An antibody Fv against a Corynebacterium excisionase family DNA-binding protein

A helical tryptophan, the only one in the target sequence, marked the site at which both chains of an antibody Fv met an excisionase family DNA-binding protein from Corynebacterium. None of these antibodies was made or assayed; structures and outcomes alike were computed.

Target sequence: MSKEHRRQERPQRLITQGDAADMLGVSVDTIRRRIADGSIRGFRVGRAVRVCEADAWRLARPIPVTD

Starting Fv: VH: QVQLVQSGAEVKKPGSSVKVSCKASGGTFSSYFFSWVRQAPGQGLEWMGGILRTFGATNYAQKFQGRVTITADESTSTAYMELSSLRSEDTAVYYCARRGGGEYPLLEIWGQGTMVTVSS VL: DIQMTQSPSTLSASVGDRVTITCRASRDIRQYLAWYQQKPGKAPKLLIYLADDLQSGVPSRFSGSGSGTEFTLTISSLQPDDFATYYCQQFLYAKFGTFGGGTKVEIK

Backbone model:
Amino acid sequence: MSKEHRRQERPQRLITQGDAADMLGVSVDTIRRRIADGSIRGFRVGRAVRVCEADAWRLARPIPVTD
Amino acid sequence: QVQLVQSGAEVKKPGSSVKVSCKASGGTFSSYFFSWVRQAPGQGLEWMGGILRTFGATNYAQKFQGRVTITADESTSTAYMELSSLRSEDTAVYYCARRGGGEYPLLEIWGQGTMVTVSS
Amino acid sequence: DIQMTQSPSTLSASVGDRVTITCRASRDIRQYLAWYQQKPGKAPKLLIYLADDLQSGVPSRFSGSGSGTEFTLTISSLQPDDFATYYCQQFLYAKFGTFGGGTKVEIK
């Protein structure tokens, strides 16, 4: 699969709150607060609330510094 | 181009501490992801810890937890790593590295390394 | 904790050889693997990210593959500039930022 096709075909992935915490190096409670304030989209999957992986990566990105 | 310039080589006695600096120059300082990696003579790379500033989170490798402190000073564009209770096994080259501007926290920019020698 | 295991630890090869280096993760890291090159006395240099994406300026003889727990770095035709030590690193989990043990590629 080419790089262009892989990027275009990569699905929106839902991950556990624990996985998101591990990705960002924070507590699960921090993730819950980010779901509550809307910074990370939460989705009900069965009895659990999963989170959008893309939102986790967005929060890990640096804010551009404009000089 | 952003460049990372580290402080000079140090010789330390066992039981003391060392604080290595890493100054960013030639571009904008980004402290959102900054890692420290060491390499003992003839050995591989060893990740020590790093900063993810979005949540004020500093993460340390378990091996160094309690002995390492990683900080940054945005006003001087400088990151610091302090390692306490030094032993001879801590003799290594210490690198700072940071992410580029892309989507992922890849270590794209590296300092030149700082040799720290621990001997009596 | 995540362990990253590289093999072989040392590899002897000649200019023009095809070289393959393997990296295994103890936990599923999907595609979030990077490869670095390090020459003696120098800092590491990023070669490949997301398992198979070449960093800008990296020659096309370098390629990566794999996902999940098993990854390879391939040099299709080894050049003199490629004698170096290569490291894999996972970058999915911030708490576990771990390098592999390295693979030294030496002249035969």
């Amino acid at each position: 699969m080419s790089k262009e096709h892989r990027r275009q075909e990569r699905p929106q992935r839902l991950i556990t709150q624990g996985d998101a915490a591990d990705m960002l190096g924070v507590s699960v409670d921090t993730i819950r607060r980010r779901i509550a304030d809307g910074s990370i989209r939460g989705f009900r999957v069965g009895r659990a609330v999963r989170v959008c992986e893309a939102d986790a990566w967005r929060l890990a990105r640096p804010i551009p510094v404009t000089d | 181009q952003v460049q990372l310039v580290q402080s000079g080589a140090e010789v330390k006695k066992p039981g003391s501490s060392v604080k290595v600096s890493c100054k960013a120059s030639g571009g904008t300082f980004s402290s959102y992801f900054f890692s420290w990696v060491r390499q003992a003579p003839g050995q591989g790379l060893e990740w020590m810890g790093g900063i993810l500033r979005t949540f004020g989170a500093t993460n340390y490798a378990q091996k160094f937890q309690g002995r390492v402190t990683i900080t940054a000073d945005e006003s001087t564009s400088t990151a610091y790593m302090e390692l306490s209770s030094l032993r001879s096994e801590d003799t290594a080259v210490y690198y700072c590295a940071r992410r580029g501007g892309g989507e992922y926290p890849l270590l794209e920019i590296w300092g030149q390394g700082t040799m720290v020698t621990v001997s009596s | 904790d995540i362990q990253m295991t590289q093999s072989p630890s040392t590899l002897s090869a000649s200019v023009g050889d095809r070289v393959t280096i393997t990296c295994r993760a103890s936990r599923d890291i999907r595609q979030y693997l990077a490869w670095y090159q390090q020459k003696p006395g120098k800092a590491p240099k990023l070669l490949i990210y997301l398992a198979d994406d070449l960093q800008s300026g990296v020659p096309s003889r370098f390629s990566g593959s794999g996902s999940g727990t098993e990854f390879t770095l391939t040099i299709s035709s080894l050049q003199p500039d490629d004698f170096a030590t290569y490291y894999c690193q996972q970058f999915l989990y911030a708490k576990f930022g771990t390098f592999g043990g390295g693979t030294k590629v030496e002249i035969k």

Residues are numbered sequentially along each chain, not by an antibody convention. In the starting model, the tryptophan, target W57, lay against heavy-chain Y104 and P105 and light-chain Y32 and L92. CDR-L3 ran along target D22 and M23, CDR-H2 covered target L24 to V26, and CDR-H1 and CDR-H3 met the loop around target P62. The starting Fv served as the first lead.

1. Light-chain F96Y added a hydroxyl to a CDR-L3 ring that rested against target D22. The mutant ranked better than the starting Fv and became the current lead. The tyrosine only grazed D22, so closer packing did not explain the gain. A more polar ring may have suited a position beside a charged residue.

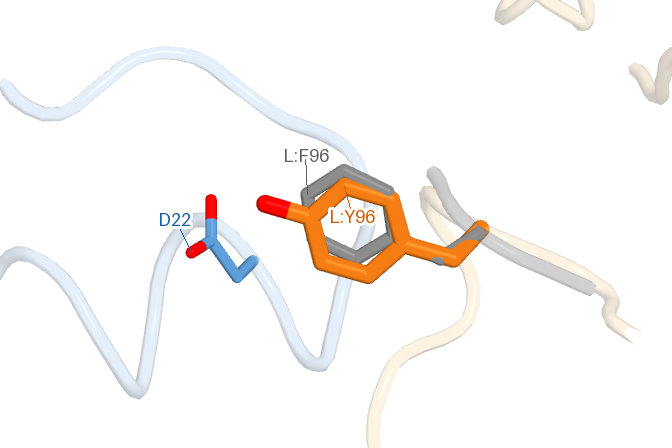
Light-chain F96Y beside target D22, with the old side chain in gray, the new one in orange and the target residue in blue. Throughout, dashed lines are the polar contacts of just the one model drawn; the text follows the consensus of the predictions, so the two can differ.

2. Heavy-chain G102S gave a side chain to a CDR-H3 glycine that had no lasting contact with the target. It ranked worse than the current lead and was dropped. The serine merely brushed target R61. Glycine allows backbone angles that other residues resist, and the loop may have depended on that freedom.

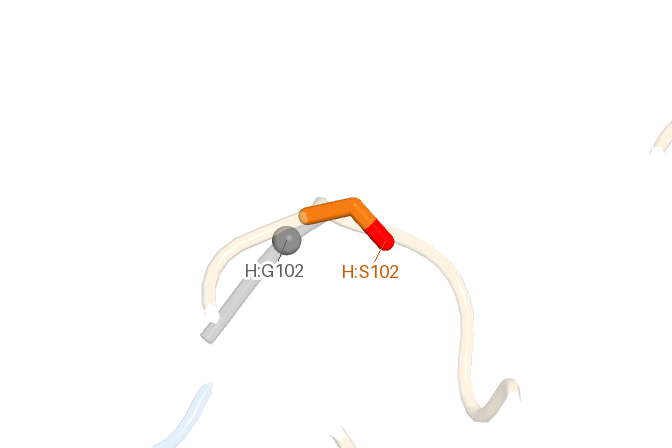
Heavy-chain G102S, with no target residue near enough to be drawn.

3. Heavy-chain R99L replaced a CDR-H3 arginine that hydrogen-bonded to the backbone of target A60 and lay against target P62. The result ranked worse, and arginine stayed. Leucine still touched P62 but could not form the hydrogen bond, a likely part of the cost. Elsewhere, heavy-chain F33 took over from heavy-chain Y32 against P62, light-chain Y32 lost its hydrogen bond to target E53, and light-chain K95 stopped packing against target D22.

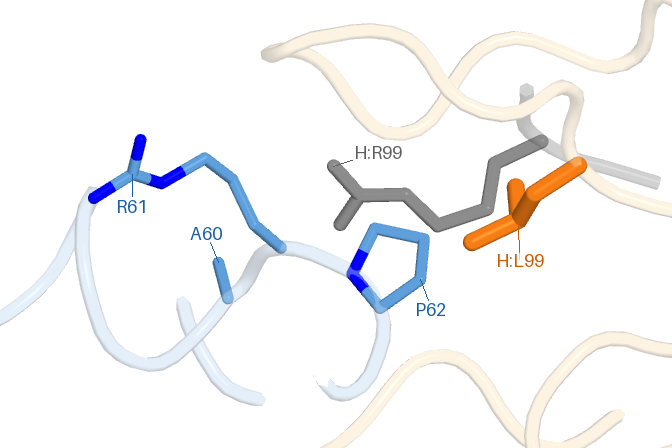
Heavy-chain R99L with target A60, R61 and P62.

4. Heavy-chain N59F changed a CDR-H2 asparagine that sat against target G25 and hydrogen-bonded to its backbone. This mutant ranked far worse and was discarded. The model could not place it reliably on the target. A bulky ring with no hydrogen-bonding group was probably ill suited to such a close approach to the target's main chain.

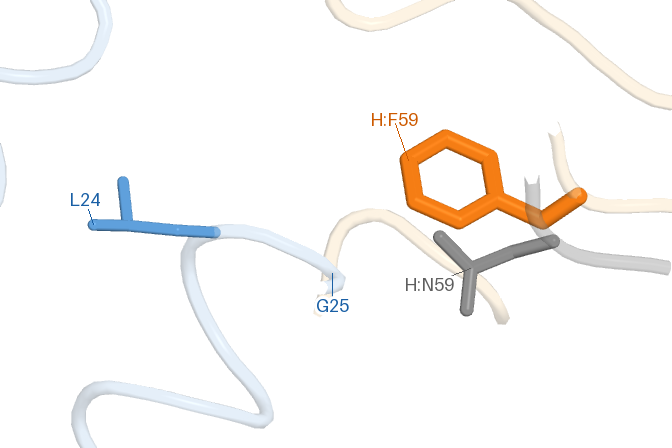
Heavy-chain N59F with target L24 and G25.

5. Light-chain L92E put a carboxylate in place of a CDR-L3 leucine that contacted target M23 and W57. Against the current lead it ranked far worse, so leucine remained. No dependable arrangement of the complex emerged. The likely difficulty was the cost of stripping water from a charge beside two largely nonpolar side chains.

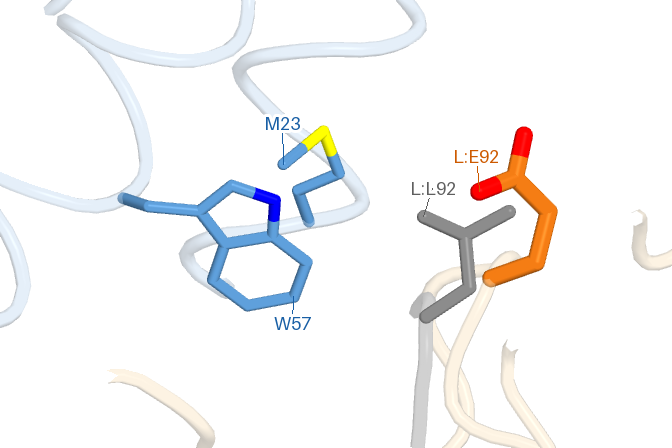
Light-chain L92E, overlaid on the earlier design's pose, with target M23 and W57.

6. Heavy-chain L52F enlarged a CDR-H2 residue that made only glancing contact with target L24 and V26 in the current lead. The ranking was about the same, and the substitution was not kept. Phenylalanine settled against target L24 and A60. There seemed to be room for a ring, although the added packing brought no clear predicted benefit.

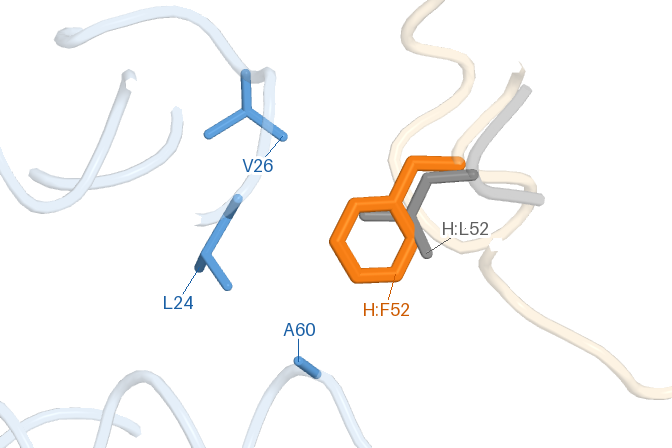
Heavy-chain L52F with target L24, V26 and A60.

7. Heavy-chain Y32K exchanged a CDR-H1 ring lying against target P62 for a flexible, charged chain. The mutant ranked worse and was set aside. Lysine found no stable partner, and heavy-chain F33 met P62 instead. Heavy-chain R53 gained contacts with target M23 and L24, while heavy-chain N59 let go of target G25 and light-chain K95 lost its backbone hydrogen bond to target D22. Aromatic rings pair well with proline, so either the missing tyrosine or the wider rearrangement could have been responsible.

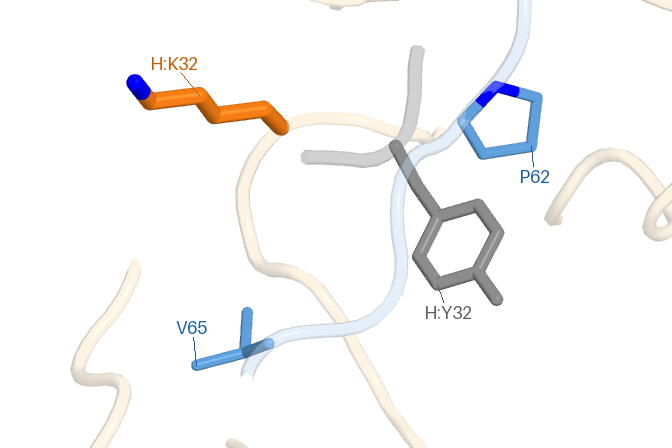
Heavy-chain Y32K with target P62 and V65.

8. Light-chain D53T removed a CDR-L2 charge that formed a salt bridge with target R7. It ranked about level with the current lead, which was retained. Threonine made no persistent contact, and the bridge from light-chain D52 to target R6 also disappeared. Such ion pairs may have contributed little, as often happens where water competes for the charges.

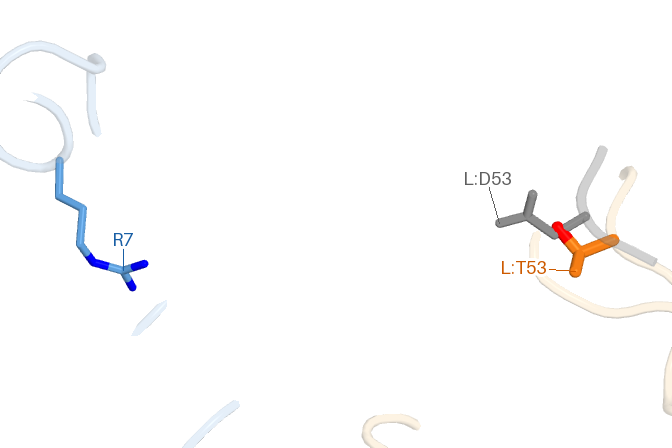
Light-chain D53T with target R7.

9. Light-chain L50W introduced an indole where a CDR-L2 leucine leaned on target R7. The mutant ranked far worse and went no further. Its position on the target was too uncertain for contacts to be read. Tryptophan may simply have been too large for the space beside the target's amino-terminal helix.

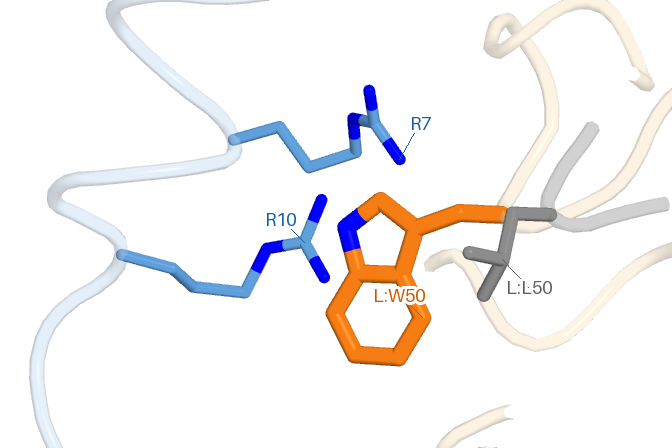
Light-chain L50W with target R7 and R10.

10. Light-chain L92Y placed an aromatic residue at the CDR-L3 position where leucine met target M23 and W57. It ranked worse, leaving the current lead unchanged. Tyrosine kept both contacts and added packing and a hydrogen bond with target E53. Light-chain Y32 also pressed against E53, but light-chain Y93 lost M23. Together with the glutamate mutant, this suggested that a moderately sized nonpolar side chain fitted best, even when a larger one offered an extra bond.

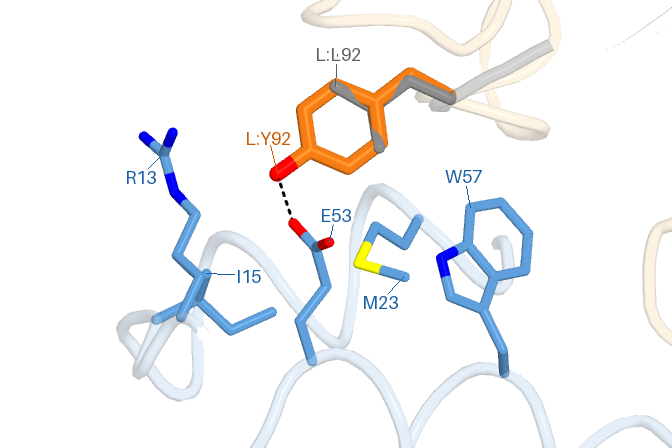
Light-chain L92Y with target R13, I15, M23, E53 and W57.

11. Heavy-chain P105S replaced the CDR-H3 proline that lay against target W57. This substitution ranked far worse and was rejected. The calculation gave no trustworthy binding geometry. Proline both stiffens a loop and presents a nonpolar ring to an aromatic neighbor, and serine probably gave up both advantages.

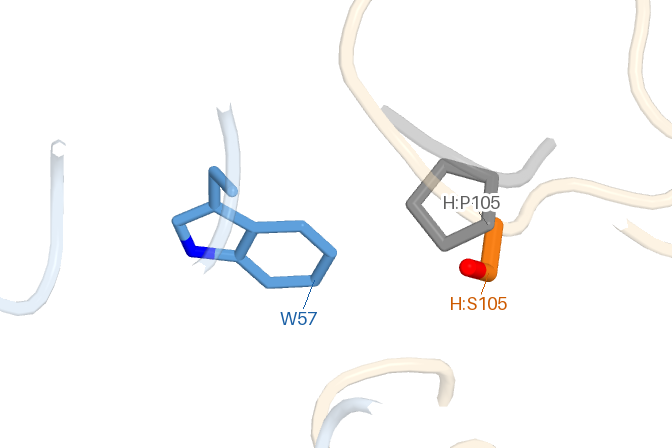
Heavy-chain P105S with target W57.

12. Heavy-chain F33R brought a long, charged side chain to a CDR-H1 position where phenylalanine had no consistent target contact. The mutant ranked better and became the current lead, carrying light-chain F96Y with it. Arginine hydrogen-bonded to the backbone of target L24, and heavy-chain S31 gained a hydrogen bond to the backbone of target I63. Carbonyls at the end of a helix often lack partners, which may have made L24 a good acceptor for the guanidinium group.

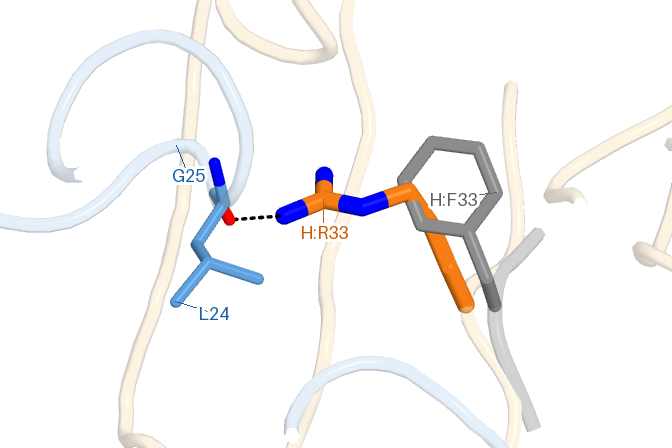
Heavy-chain F33R with target L24 and G25.

13. Heavy-chain G102S was applied to the new lead, in which this CDR-H3 glycine lightly touched target R61 and P62. Once more it ranked worse, and glycine was kept. Serine made the same faint contacts, so these did not explain the loss. Matching results in two backgrounds strengthened the inference that the loop preferred glycine here.

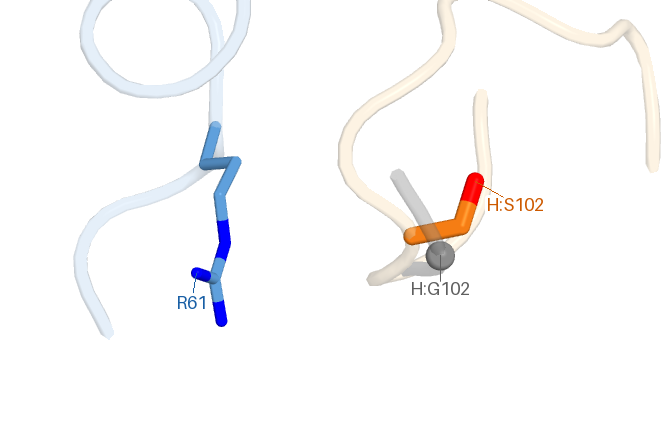
Heavy-chain G102S with target R61.

14. Heavy-chain G101L added bulk at the adjacent CDR-H3 glycine, which also skimmed target R61 and P62. The ranking hardly moved, and the current lead stood. Leucine made only marginal contact with P62. This position apparently tolerated a side chain but offered it little to hold.

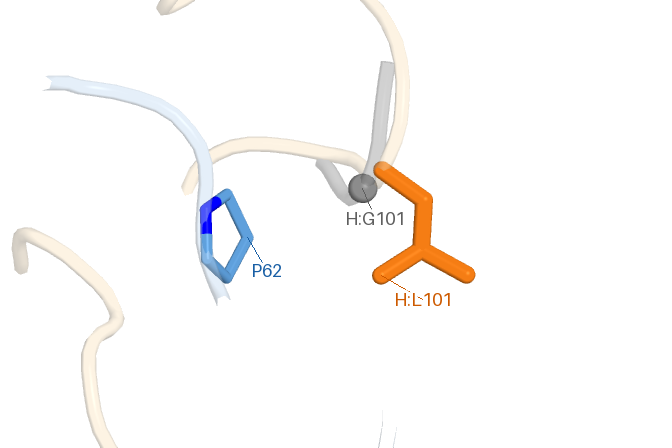
Heavy-chain G101L with target P62.

15. Heavy-chain P105W swapped the CDR-H3 proline against target W57 for a much larger ring system. It ranked worse and was not adopted. The new tryptophan left W57, lay against target L24 and A60, and hydrogen-bonded to the backbone of target M23. Heavy-chain E103 gained packing and a salt bridge with target R61, while light-chain D53 lost its bridge to target K3. The new contacts seemingly could not replace proline's fit against W57 or its hold on the loop's shape.

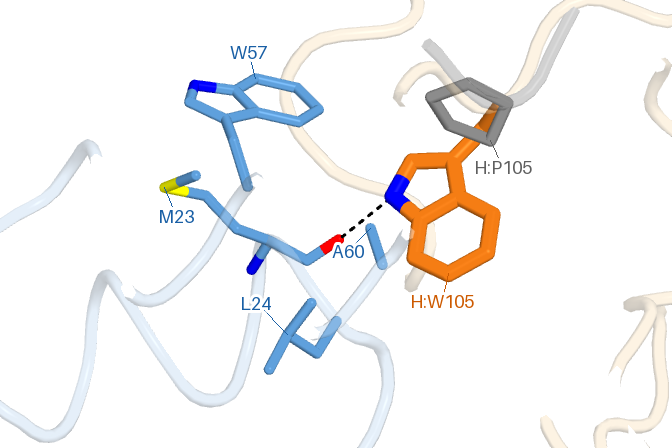
Heavy-chain P105W with target M23, L24, W57 and A60.

16. Heavy-chain R33K conserved the charge of the CDR-H1 arginine that hydrogen-bonded to the backbone of target L24. The lysine mutant ranked worse, so arginine stayed. Lysine formed no enduring contact with the target. Positive charge alone appeared insufficient, and the reach and hydrogen-bonding geometry of the guanidinium group probably mattered.

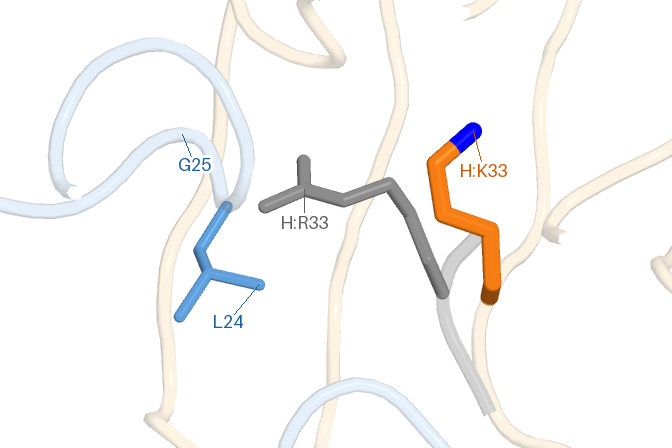
Heavy-chain R33K with target L24 and G25.

17. Heavy-chain F55L put a smaller, aliphatic side chain in place of a CDR-H2 ring that contacted target V26 and L59. It ranked better and took over as the current lead. Leucine rested against target L24 instead. Its branched shape may have fitted this nonpolar patch more comfortably, though the change of partners did not by itself explain the gain.

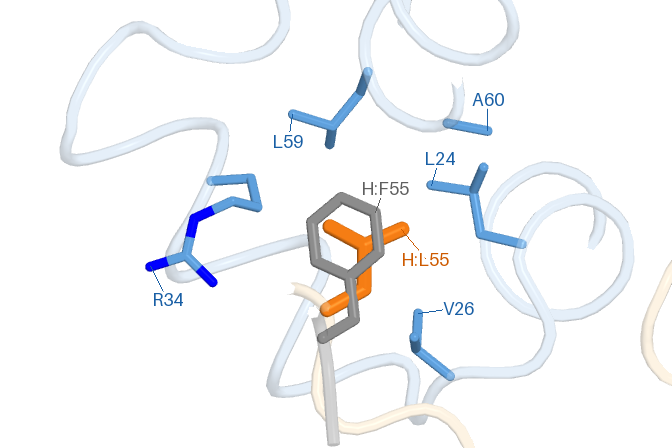
Heavy-chain F55L with target L24, V26, R34, L59 and A60.

The best design overall was light-chain F96Y + heavy-chain F33R + heavy-chain F55L. It ranked far better than the starting Fv, and its interface was predicted with confidence.

Final Fv: VH: QVQLVQSGAEVKKPGSSVKVSCKASGGTFSSYRFSWVRQAPGQGLEWMGGILRTLGATNYAQKFQGRVTITADESTSTAYMELSSLRSEDTAVYYCARRGGGEYPLLEIWGQGTMVTVSS VL: DIQMTQSPSTLSASVGDRVTITCRASRDIRQYLAWYQQKPGKAPKLLIYLADDLQSGVPSRFSGSGSGTEFTLTISSLQPDDFATYYCQQFLYAKYGTFGGGTKVEIK

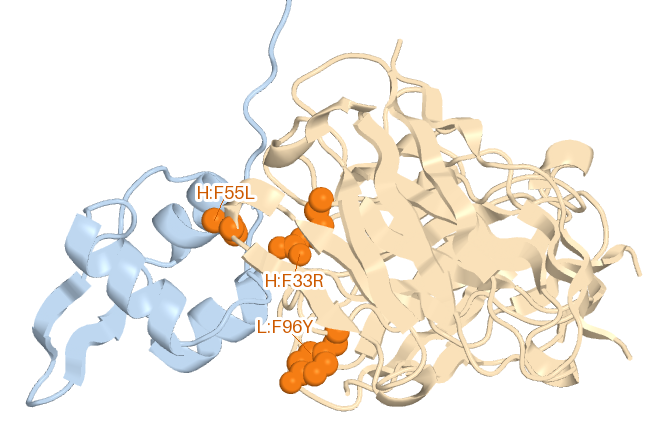
The whole final complex, with the target in pale blue, the binder in pale orange and the side chains that differ from the start as orange spheres.

The predictions favored a binder that met target W57 and M23 with compact nonpolar side chains. Heavy-chain P105 and light-chain L92 each outranked both replacements tried. Heavy-chain Y104 and light-chain Y32 also flanked W57, and the CDR-L3 backbone hydrogen-bonded to target D22 and M23, although these contributions were not tested separately.

Around that center, the models favored polar side chains able to reach the target's backbone: heavy-chain R33 to target L24, heavy-chain N59 to target G25, and heavy-chain R99 to target A60. Among the residues compared, they also preferred tyrosine at heavy-chain 32 against target P62, leucine at heavy-chain 55 against target L24, glycine at heavy-chain 102 and tyrosine at light-chain 96.

The predictions disfavored putting a charge or a small polar group in place of the nonpolar contacts with target W57, large rings at light-chain 50, light-chain 92 or heavy-chain 105, and hydrophobic replacements for the residues that bonded to the target's backbone. Extra bulk at heavy-chain 52 or 101 and the loss of CDR-L2 salt bridges made little difference. Predicted binding appeared to depend more on close fit and well-placed hydrogen bonds to the backbone than on additional contacts.